Interviewer: The target is a glucosaminidase from Lentisphaerota, with this sequence: MNFKLRYWKRIFISGIFALYLSSCNSPENQMPPASESYRTVRNEPIMGHGEANVYQLEKFFLKYNPKINRTYLRNVTNAYLKQCSYERVNSDVAFIQMCHETNFLRFGNQVKLYQNNFAGIGATDNGARGASFKTIDEGVRAQVQHLKAYASTAKLNGRCVDPRFNEVKRGSAVYVSELGNGRWATDPDYAKKLLAKINELYRLNSIN

The starting binder is a nanobody: EVQLVESGGGLVQAGGSLRLSCVASGITISTYRMAWYRQPPGNERDWVATIGRSGTSYADSVKGRFTVSRDNAKNTLYLQMNSLEPEDTATYYCWDSRDNIWGQGTLVTVSS

This is the structural model for those sequences.
């Protein structure tokens, strides 16, 4: 329950652990200041400007799927930055959601790679395969528009390609913490899983 | 309780300058990512500028004209706006990354 306080104070040697040990007695590397290494966000707005650039997003991604085709990853990541900027959606949220939904672009469940369906739109627990989009850009656009449907009552800036846009109660989830339990996903831990990945993105890149 | 209070808005002619201020309480702004957003009449809130540990960043539409800065002693965020254009007309908001909150906003009107 309050493991965060104890966890913070006792983690000298974390994922950066090998780097500190390999530095061999450097005074600056001996103990990272826990309160200054990164921030932990309890929540994140779905609308707004994402902080991570293309290189920071890819650095995070490659930690978890280093064998991905790099041209494909770059194309996907650029599509997120472009579509998120266009609709004013937080690209940190949208990109991290994709990582969660596709198991870092491995897919492998009901939604297949060729569908360009990065968020499982229209896939159900009852076996429905979900939507298909002709291009990466259209698939990313659909996810971004679906997020905006939840997070805002504003009009879309682009032509709607989200086949489920009108099924969303507009503005019903403004923050990541409001997703799950029937909003976007049935998983009651959905928001916690997304926020954990967002915090890891920020930790890995020293974003605070 | 965290509060962000914007001021410095007003009417200015195109080509003019304004400096906006955001006085913060309940947060030490020097240690967190802070940002300016703006909402043009009838439109969505747009990102303008961010200041954080790794420096500053700007929307393309304001690069070279606007400068974000902060005064740690006064716990105040600034936006210096130069070479103002009518398209800069908006309500300007301060935002803090720790709490994801907004100030009340300050209106900037740029006349041609």
């Amino acid at each position: 329950m309050n493991f965060k306080l104890r966890y913070w104070k006792r983690i000298f040697i974390s994922g950066i652990f090998a780097l500190y040990l390999s530095s061999c007695n450097s005074p600056e590397n001996q103990m990272p200041p826990a309160s200054e290494s990164y921030r932990t966000v309890r929540n994140e707005p779905i609308m707004g400007h994402g902080e991570a650039n293309v290189y920071q997003l890819e650095k995070f991604f490659l930690k978890y799927n280093p064998k991905i085709n790099r041209t494909y990853l770059r194309n996907v990541t650029n599509a997120y930055l472009k579509q998120c900027s266009y609709e004013r959606v937080n690209s940190d949220v949208a990109f991290i959601q994709m990582c969660h939904e596709t198991n870092f672009l491995r897919f492998g469940n009901q939604v297949k790679l060729y569908q360009n369906n990065f968020a499982g739109i229209g896939a159900t627990d009852n076996g429905a395969r979900g939507a298909s989009f002709k291009t990466i850009d259209e698939g990313v656009r659909a996810q971004v528009q679906h997020l905006k449907a939840y997070a805002s009552t504003a009009k879309l800036n682009g032509r709607c390609v989200d086949p489920r846009f009108n099924e969303v109660k507009r503005g019903s989830a403004v923050y990541v913490s409001e997703l799950g339990n029937g909003r976007w996903a049935t998983d009651p831990d959905y928001a916690k899983k997304l926020l954990a990945k967002i915090n890891e993105l920020y930790r890995l890149n020293s974003i605070n | 309780e965290v509060q962000l209070v914007e001021s410095g808005g007003g009417l200015v002619q195109a080509g003019g300058s304004l400096r906006l201020s955001c006085v913060a309480s309940g947060i030490t702004i020097s240690t967190y990512r802070m940002a300016w957003y703006r909402q043009p009449p009838g439109n969505e809130r747009d990102w303008v500028a961010t200041i954080g540990r790794s420096g500053t960043s700007y929307a393309d539409s304001v690069k070279g004209r606007f400068t974000v800065s902060r005064d740690n002693a006064k716990n105040t965020l600034y936006l210096q706006m130069n070479s103002l254009e009518p398209e800069d007309t908006a309500t300007y908001y301060c935002w803090d990354s720790r709490d994801n909150i907004w100030g009340q906003g300050t209106l900037v009107t740029v006349s041609s």

Where does it sit?

Designer: On a patch of loops and helices. Structures and outcomes here are all computed, with nothing measured. Numbering each chain sequentially, binder Arg33 forms a salt bridge with target Glu51. In the binder's framework, Glu44 and Asp46 pair with target Arg88, while Tyr37 and Trp47 meet target His49.

Interviewer: Up, down or flat: predicted binding after the binder replacements Thr31Tyr and Thr56Ile?

Designer: Up, so this becomes the working design. In CDR1, Thr31 only grazes target Asn208, whereas Tyr31 hydrogen-bonds to it through its backbone and rests against target Pro32 and Pro33, good partners for an aromatic ring. Position 56, in CDR2, has no lasting contact either way. The pose shifts too, so the credit is uncertain.

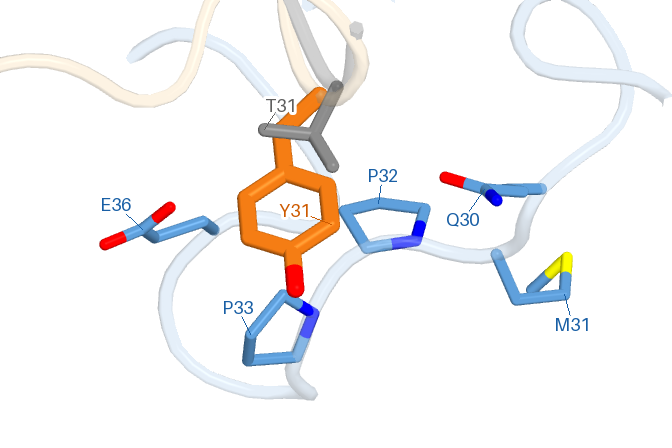
Thr31Tyr, with the old side chain gray, the new orange, and target residues including Pro32 and Pro33 blue. Only one of the repeated predictions is pictured each time, with dashes for its possible hydrogen bonds; some don't hold up in repeat predictions, and the text doesn't count them.

Interviewer: After Arg53Leu and Ser97Pro, is the nanobody predicted to bind more or less avidly?

Designer: Less avidly, it seems. Arg53 in CDR2 hydrogen-bonds to the backbone of target Ser206, and Ser97 in CDR3 to target Arg39 and Asn208. The mutant cannot be placed reliably, but neither new side chain can donate a hydrogen bond.

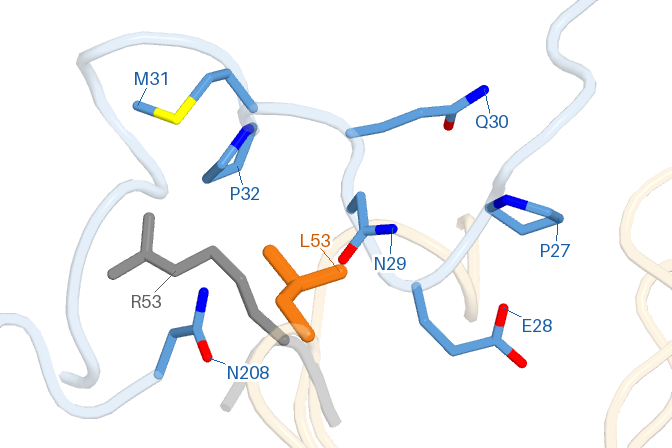
Arg53Leu on the earlier pose, with target Pro32 and Asn208.

Interviewer: If built, would a Thr28Val, Arg98Gln mutant be expected to beat the working design?

Designer: Most likely, yes, and both are kept. Position 28 in CDR1 makes no stable contact, and 98 in CDR3 just brushes target Thr40, before and after. The pose shifts, bringing binder Asn100 against target Tyr175 but losing some polar contacts, so the gain has no clear explanation.

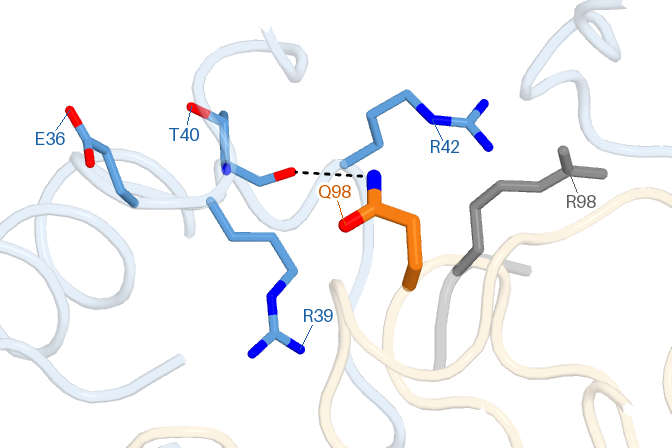
Arg98Gln, with target Arg39, Thr40 and Arg42.

Interviewer: Does computed binding go up, down or stay flat with Gly26Leu and Tyr32Pro?

Designer: Far down. Neither original CDR1 residue holds the target steadily, and the mutant has no dependable pose. Losing a flexible glycine or adding a rigid proline might distort the loop.

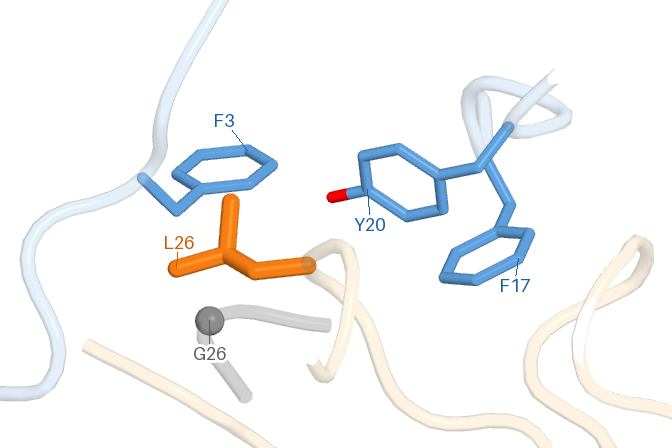
Gly26Leu on the earlier pose, with target Phe3, Phe17 and Tyr20.

Interviewer: With Gln98Arg alone, is modelled binding more or less avid?

Designer: Less avid, apparently, so glutamine stays. Arginine only skims target Thr40 and Val41, and the shifted pose actually gains contacts elsewhere. Perhaps a positive charge is unwelcome near target Arg39 and Arg42.

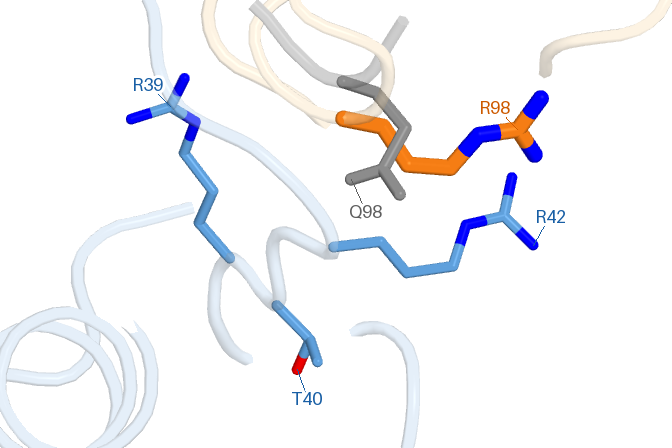
Gln98Arg, with target Arg39, Thr40 and Arg42.

Interviewer: Would Tyr31Phe with Tyr32Pro be predicted to outdo the working design?

Designer: Probably not; it would fall far short. Binder Tyr31 lightly touches target Pro32, while Tyr32 has no steady partner, and no trustworthy pose emerges. Proline at 32 is again a suspect, though it is not isolated.

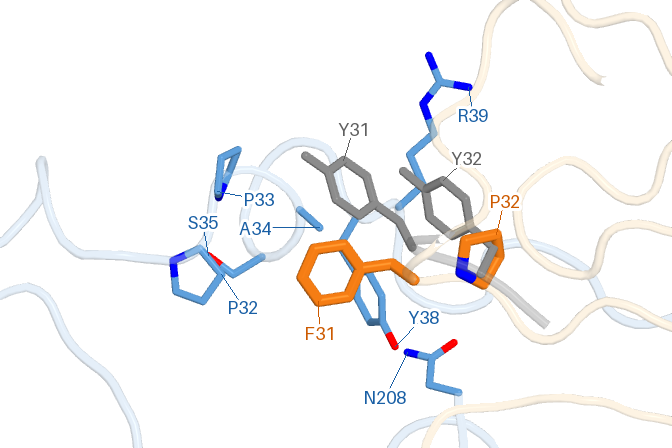
Tyr31Phe and Tyr32Pro, with target Pro32, Tyr38 and Arg39.

Interviewer: Up, down or flat: expected binding after Arg53Ser and Ser97Asn?

Designer: Sharply down. Binder Arg53 now hydrogen-bonds to the backbone of target Ser35 and lies against Asn208, while binder Ser97 scarcely reaches target Arg39. Serine at 53 may be too short to substitute, though the mutant's placement is uncertain.

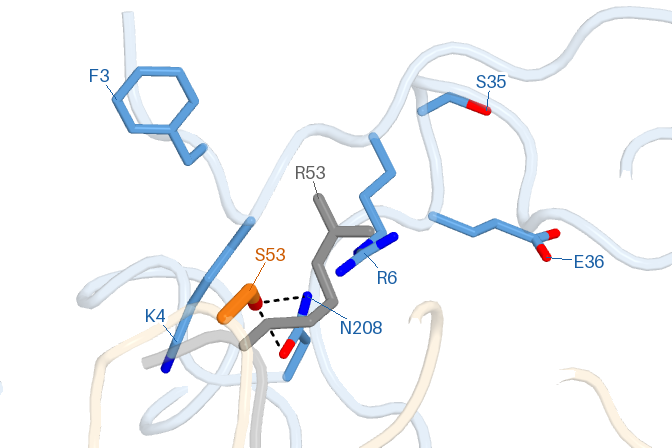
Arg53Ser, with target Ser35, Glu36 and Asn208.

Interviewer: Do Tyr32His and Arg53His make predicted binding more or less avid?

Designer: Much less, it seems. Binder Tyr32 has no firm contact to lose, but histidine at 53 may not reproduce arginine's reach to target Ser35 and Asn208. Without a reliable pose, that remains a guess.

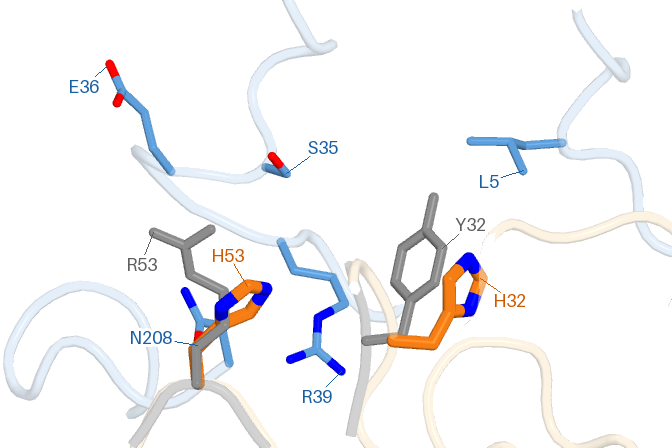
Tyr32His and Arg53His on the earlier pose, with target Ser35, Arg39 and Asn208.

Interviewer: Assuming Arg53Tyr with Asp99Glu were built, would you expect it to bind better?

Designer: Most likely, yes, and both carry forward. Tyr53 gives up arginine's hydrogen bonds and only grazes target Asn208. In CDR3, the longer Glu99 keeps aspartate's salt bridge to target Arg42. The benefit may come from the shifted pose, where binder Arg33 pairs with target Glu44, and the binder's own Glu44 regains target Arg88.

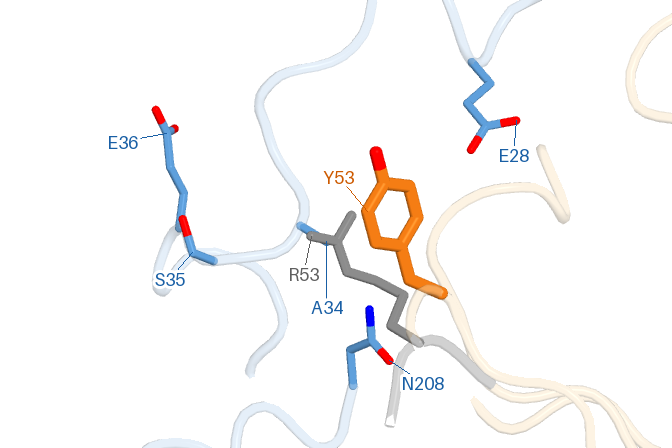
Arg53Tyr, with target Ala34, Ser35 and Asn208.

Interviewer: Which way does computed binding move with Ile27Thr and Gly52Asp?

Designer: Far down. Neither Ile27 in CDR1 nor Gly52 in CDR2 consistently touches the target, and the mutant finds no convincing pose. Contacts don't explain this; either residue might support its loop's shape.

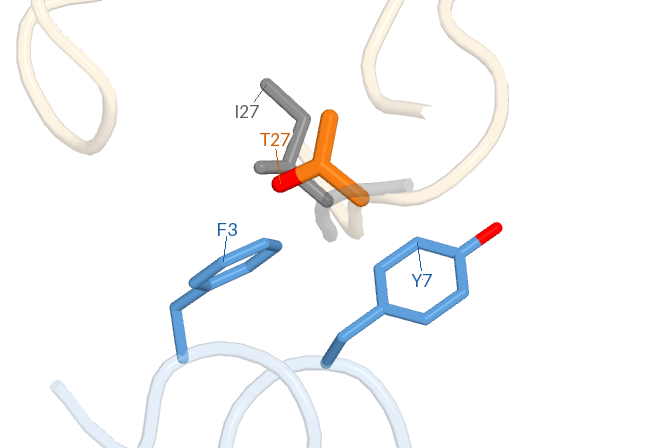
Ile27Thr on the earlier pose, with target Phe3 and Tyr7.

Interviewer: After Gly26Arg and Arg33Lys, is modelled binding tighter or weaker?

Designer: Much weaker, apparently, and the pose is unresolved. Binder Gly26 has no regular partner, but Arg33 in CDR1 bridges target Glu44 and Glu51 and hydrogen-bonds to Asn208. Lysine keeps the charge but lacks the broad guanidinium group that may hold this network together.

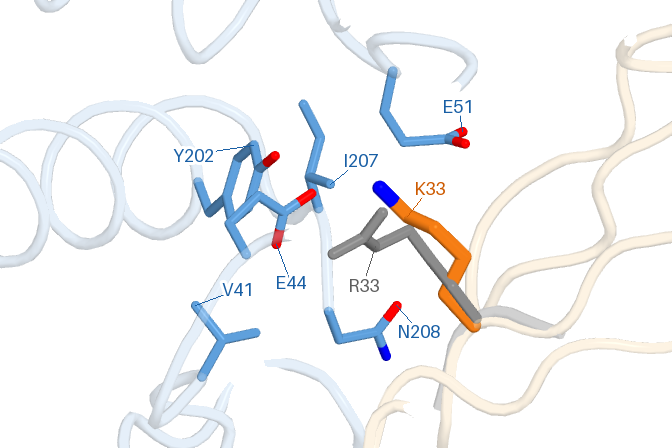
Arg33Lys on the earlier pose, with target Glu44, Glu51 and Asn208.

Interviewer: Would Tyr32Val with Asn100Phe be expected to beat the working design?

Designer: Probably not; it would trail badly. Binder Tyr32 now leans on target Arg39, and Asn100 in CDR3 on target Tyr175. Valine may be too short or phenylalanine too bulky, but there is no credible pose to tell.

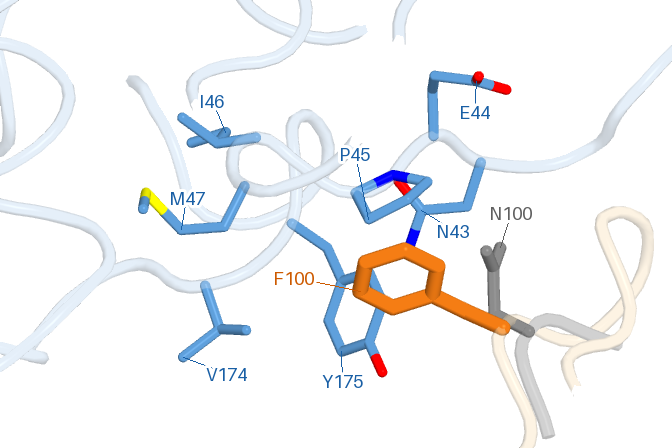
Asn100Phe on the earlier pose, with target Asn43, Pro45 and Tyr175.

Interviewer: Up, down or flat: predicted binding after Arg33Leu and Asn100Ile?

Designer: Steeply down, with no settled pose. Leucine cannot make arginine's salt bridges to target Glu44 and Glu51, and isoleucine may fit poorly beside target Tyr175. Either could be responsible.

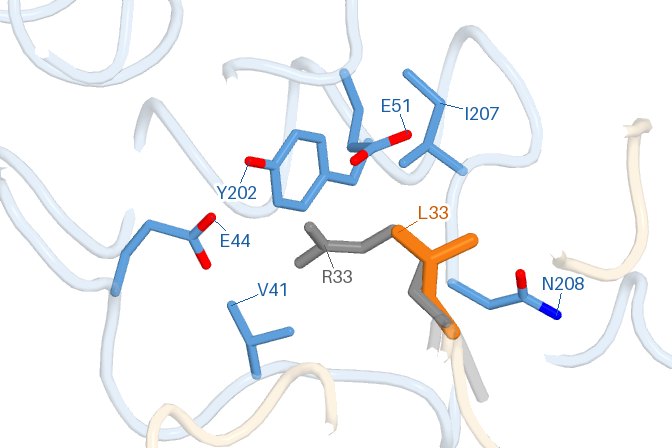
Arg33Leu on the earlier pose, with target Glu44 and Glu51.

Interviewer: With Tyr53His alone, is computed binding more or less avid?

Designer: Far less, it seems. Both rings merely brush target Asn208, and histidine also skims Ala34. However, the pose moves, and binder Thr50 loses its hydrogen bond and packing with target Glu51. Tyrosine may help position CDR2.

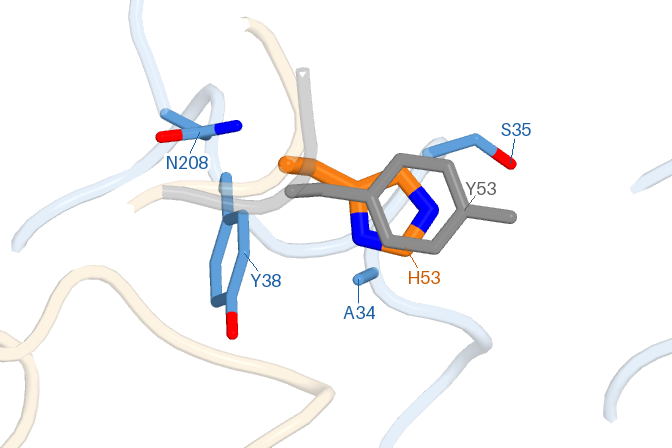
Tyr53His, with target Ala34, Tyr38 and Asn208.

Interviewer: If built, would Arg33Lys with Thr50Phe be predicted to come out ahead?

Designer: Probably not; it would be far behind. Both original residues contact target Glu51, and phenylalanine lacks threonine's hydrogen-bonding hydroxyl. Disruption around that glutamate is plausible, though the mutant cannot be positioned with confidence.

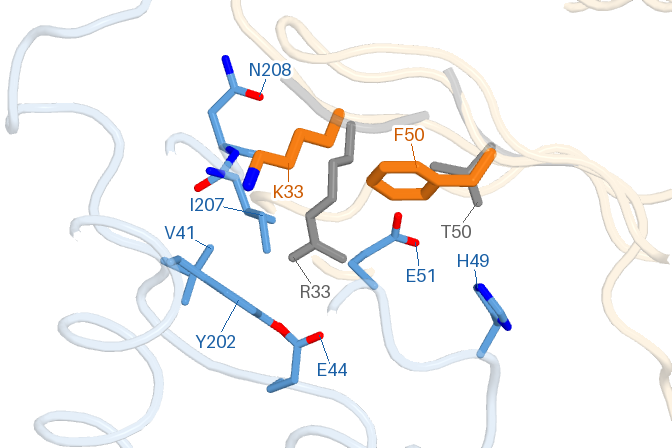
Arg33Lys and Thr50Phe on the earlier pose, with target Glu44, His49 and Glu51.

Interviewer: Up, down or flat: modelled binding after Tyr32Asp?

Designer: Up, making this the working design. Where tyrosine rests against target Arg39, aspartate forms a salt bridge with it. Charge pairing probably helps, although the nanobody also adopts a different pose.

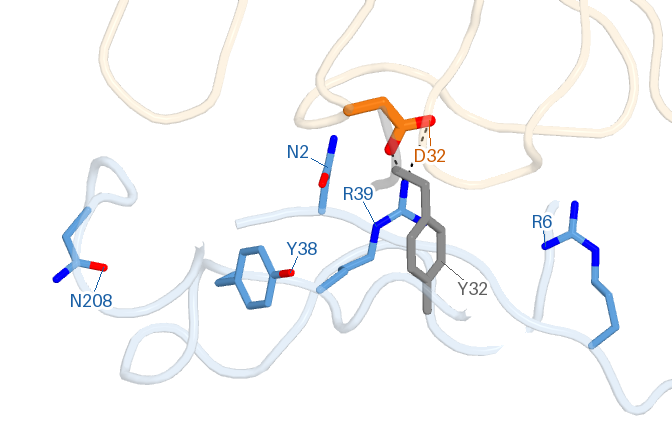
Tyr32Asp, with target Tyr38 and Arg39.

Interviewer: After Asp32Ser and Arg33Lys, is expected binding more or less avid?

Designer: Much less, apparently, with no reliable pose. Serine cannot keep the salt bridge to target Arg39. Lysine may also disturb arginine's current contacts, which are a salt bridge to target Glu44, packing against Glu51 and Tyr202, and a hydrogen bond to Tyr202.

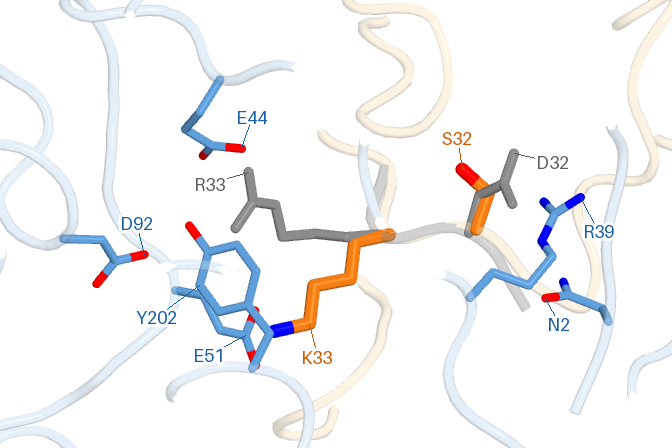
Asp32Ser and Arg33Lys on the earlier pose, with target Arg39, Glu44 and Tyr202.

Interviewer: Which design is best overall?

Designer: The one carrying Thr28Val, Thr31Tyr, Tyr32Asp, Arg53Tyr, Thr56Ile, Arg98Gln and Asp99Glu. It has a confidently modelled interface and is predicted to bind far better than the start: EVQLVESGGGLVQAGGSLRLSCVASGIVISYDRMAWYRQPPGNERDWVATIGYSGISYADSVKGRFTVSRDNAKNTLYLQMNSLEPEDTATYYCWDSQENIWGQGTLVTVSS

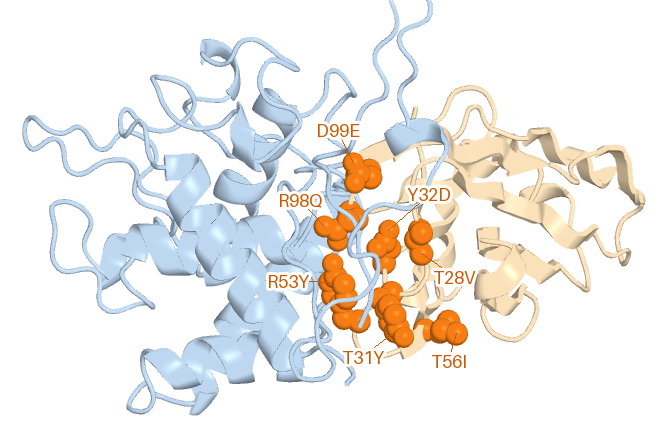
The final complex, with the target pale blue, the binder pale orange and the changed side chains as orange spheres.

Interviewer: What does this target want from a binder?

Designer: The predictions favor matched charges: acids at binder 32 and 99 for target Arg39 and Arg42, and arginine at 33 for target Glu44. At 98, beside those target arginines, they prefer neutral glutamine to arginine. At 53 they favor tyrosine, which ends up against target Tyr38, Glu51, Tyr202 and Ser206.

Unchanged residues carry the rest. Binder Glu44 and Asp46 pair with target Arg88, aromatic Tyr37 and Trp47 meet target His49, and Trp95 covers target Pro45. Polar Ser54 hydrogen-bonds to target Glu51 and Gln56, and Asn100 engages target Asn43 and Tyr175.

The predictions argue against histidine at 53. They also disfavor replacing Arg33, even with lysine, putting proline at 32, or making 100 hydrophobic, although those changes only appear alongside other replacements.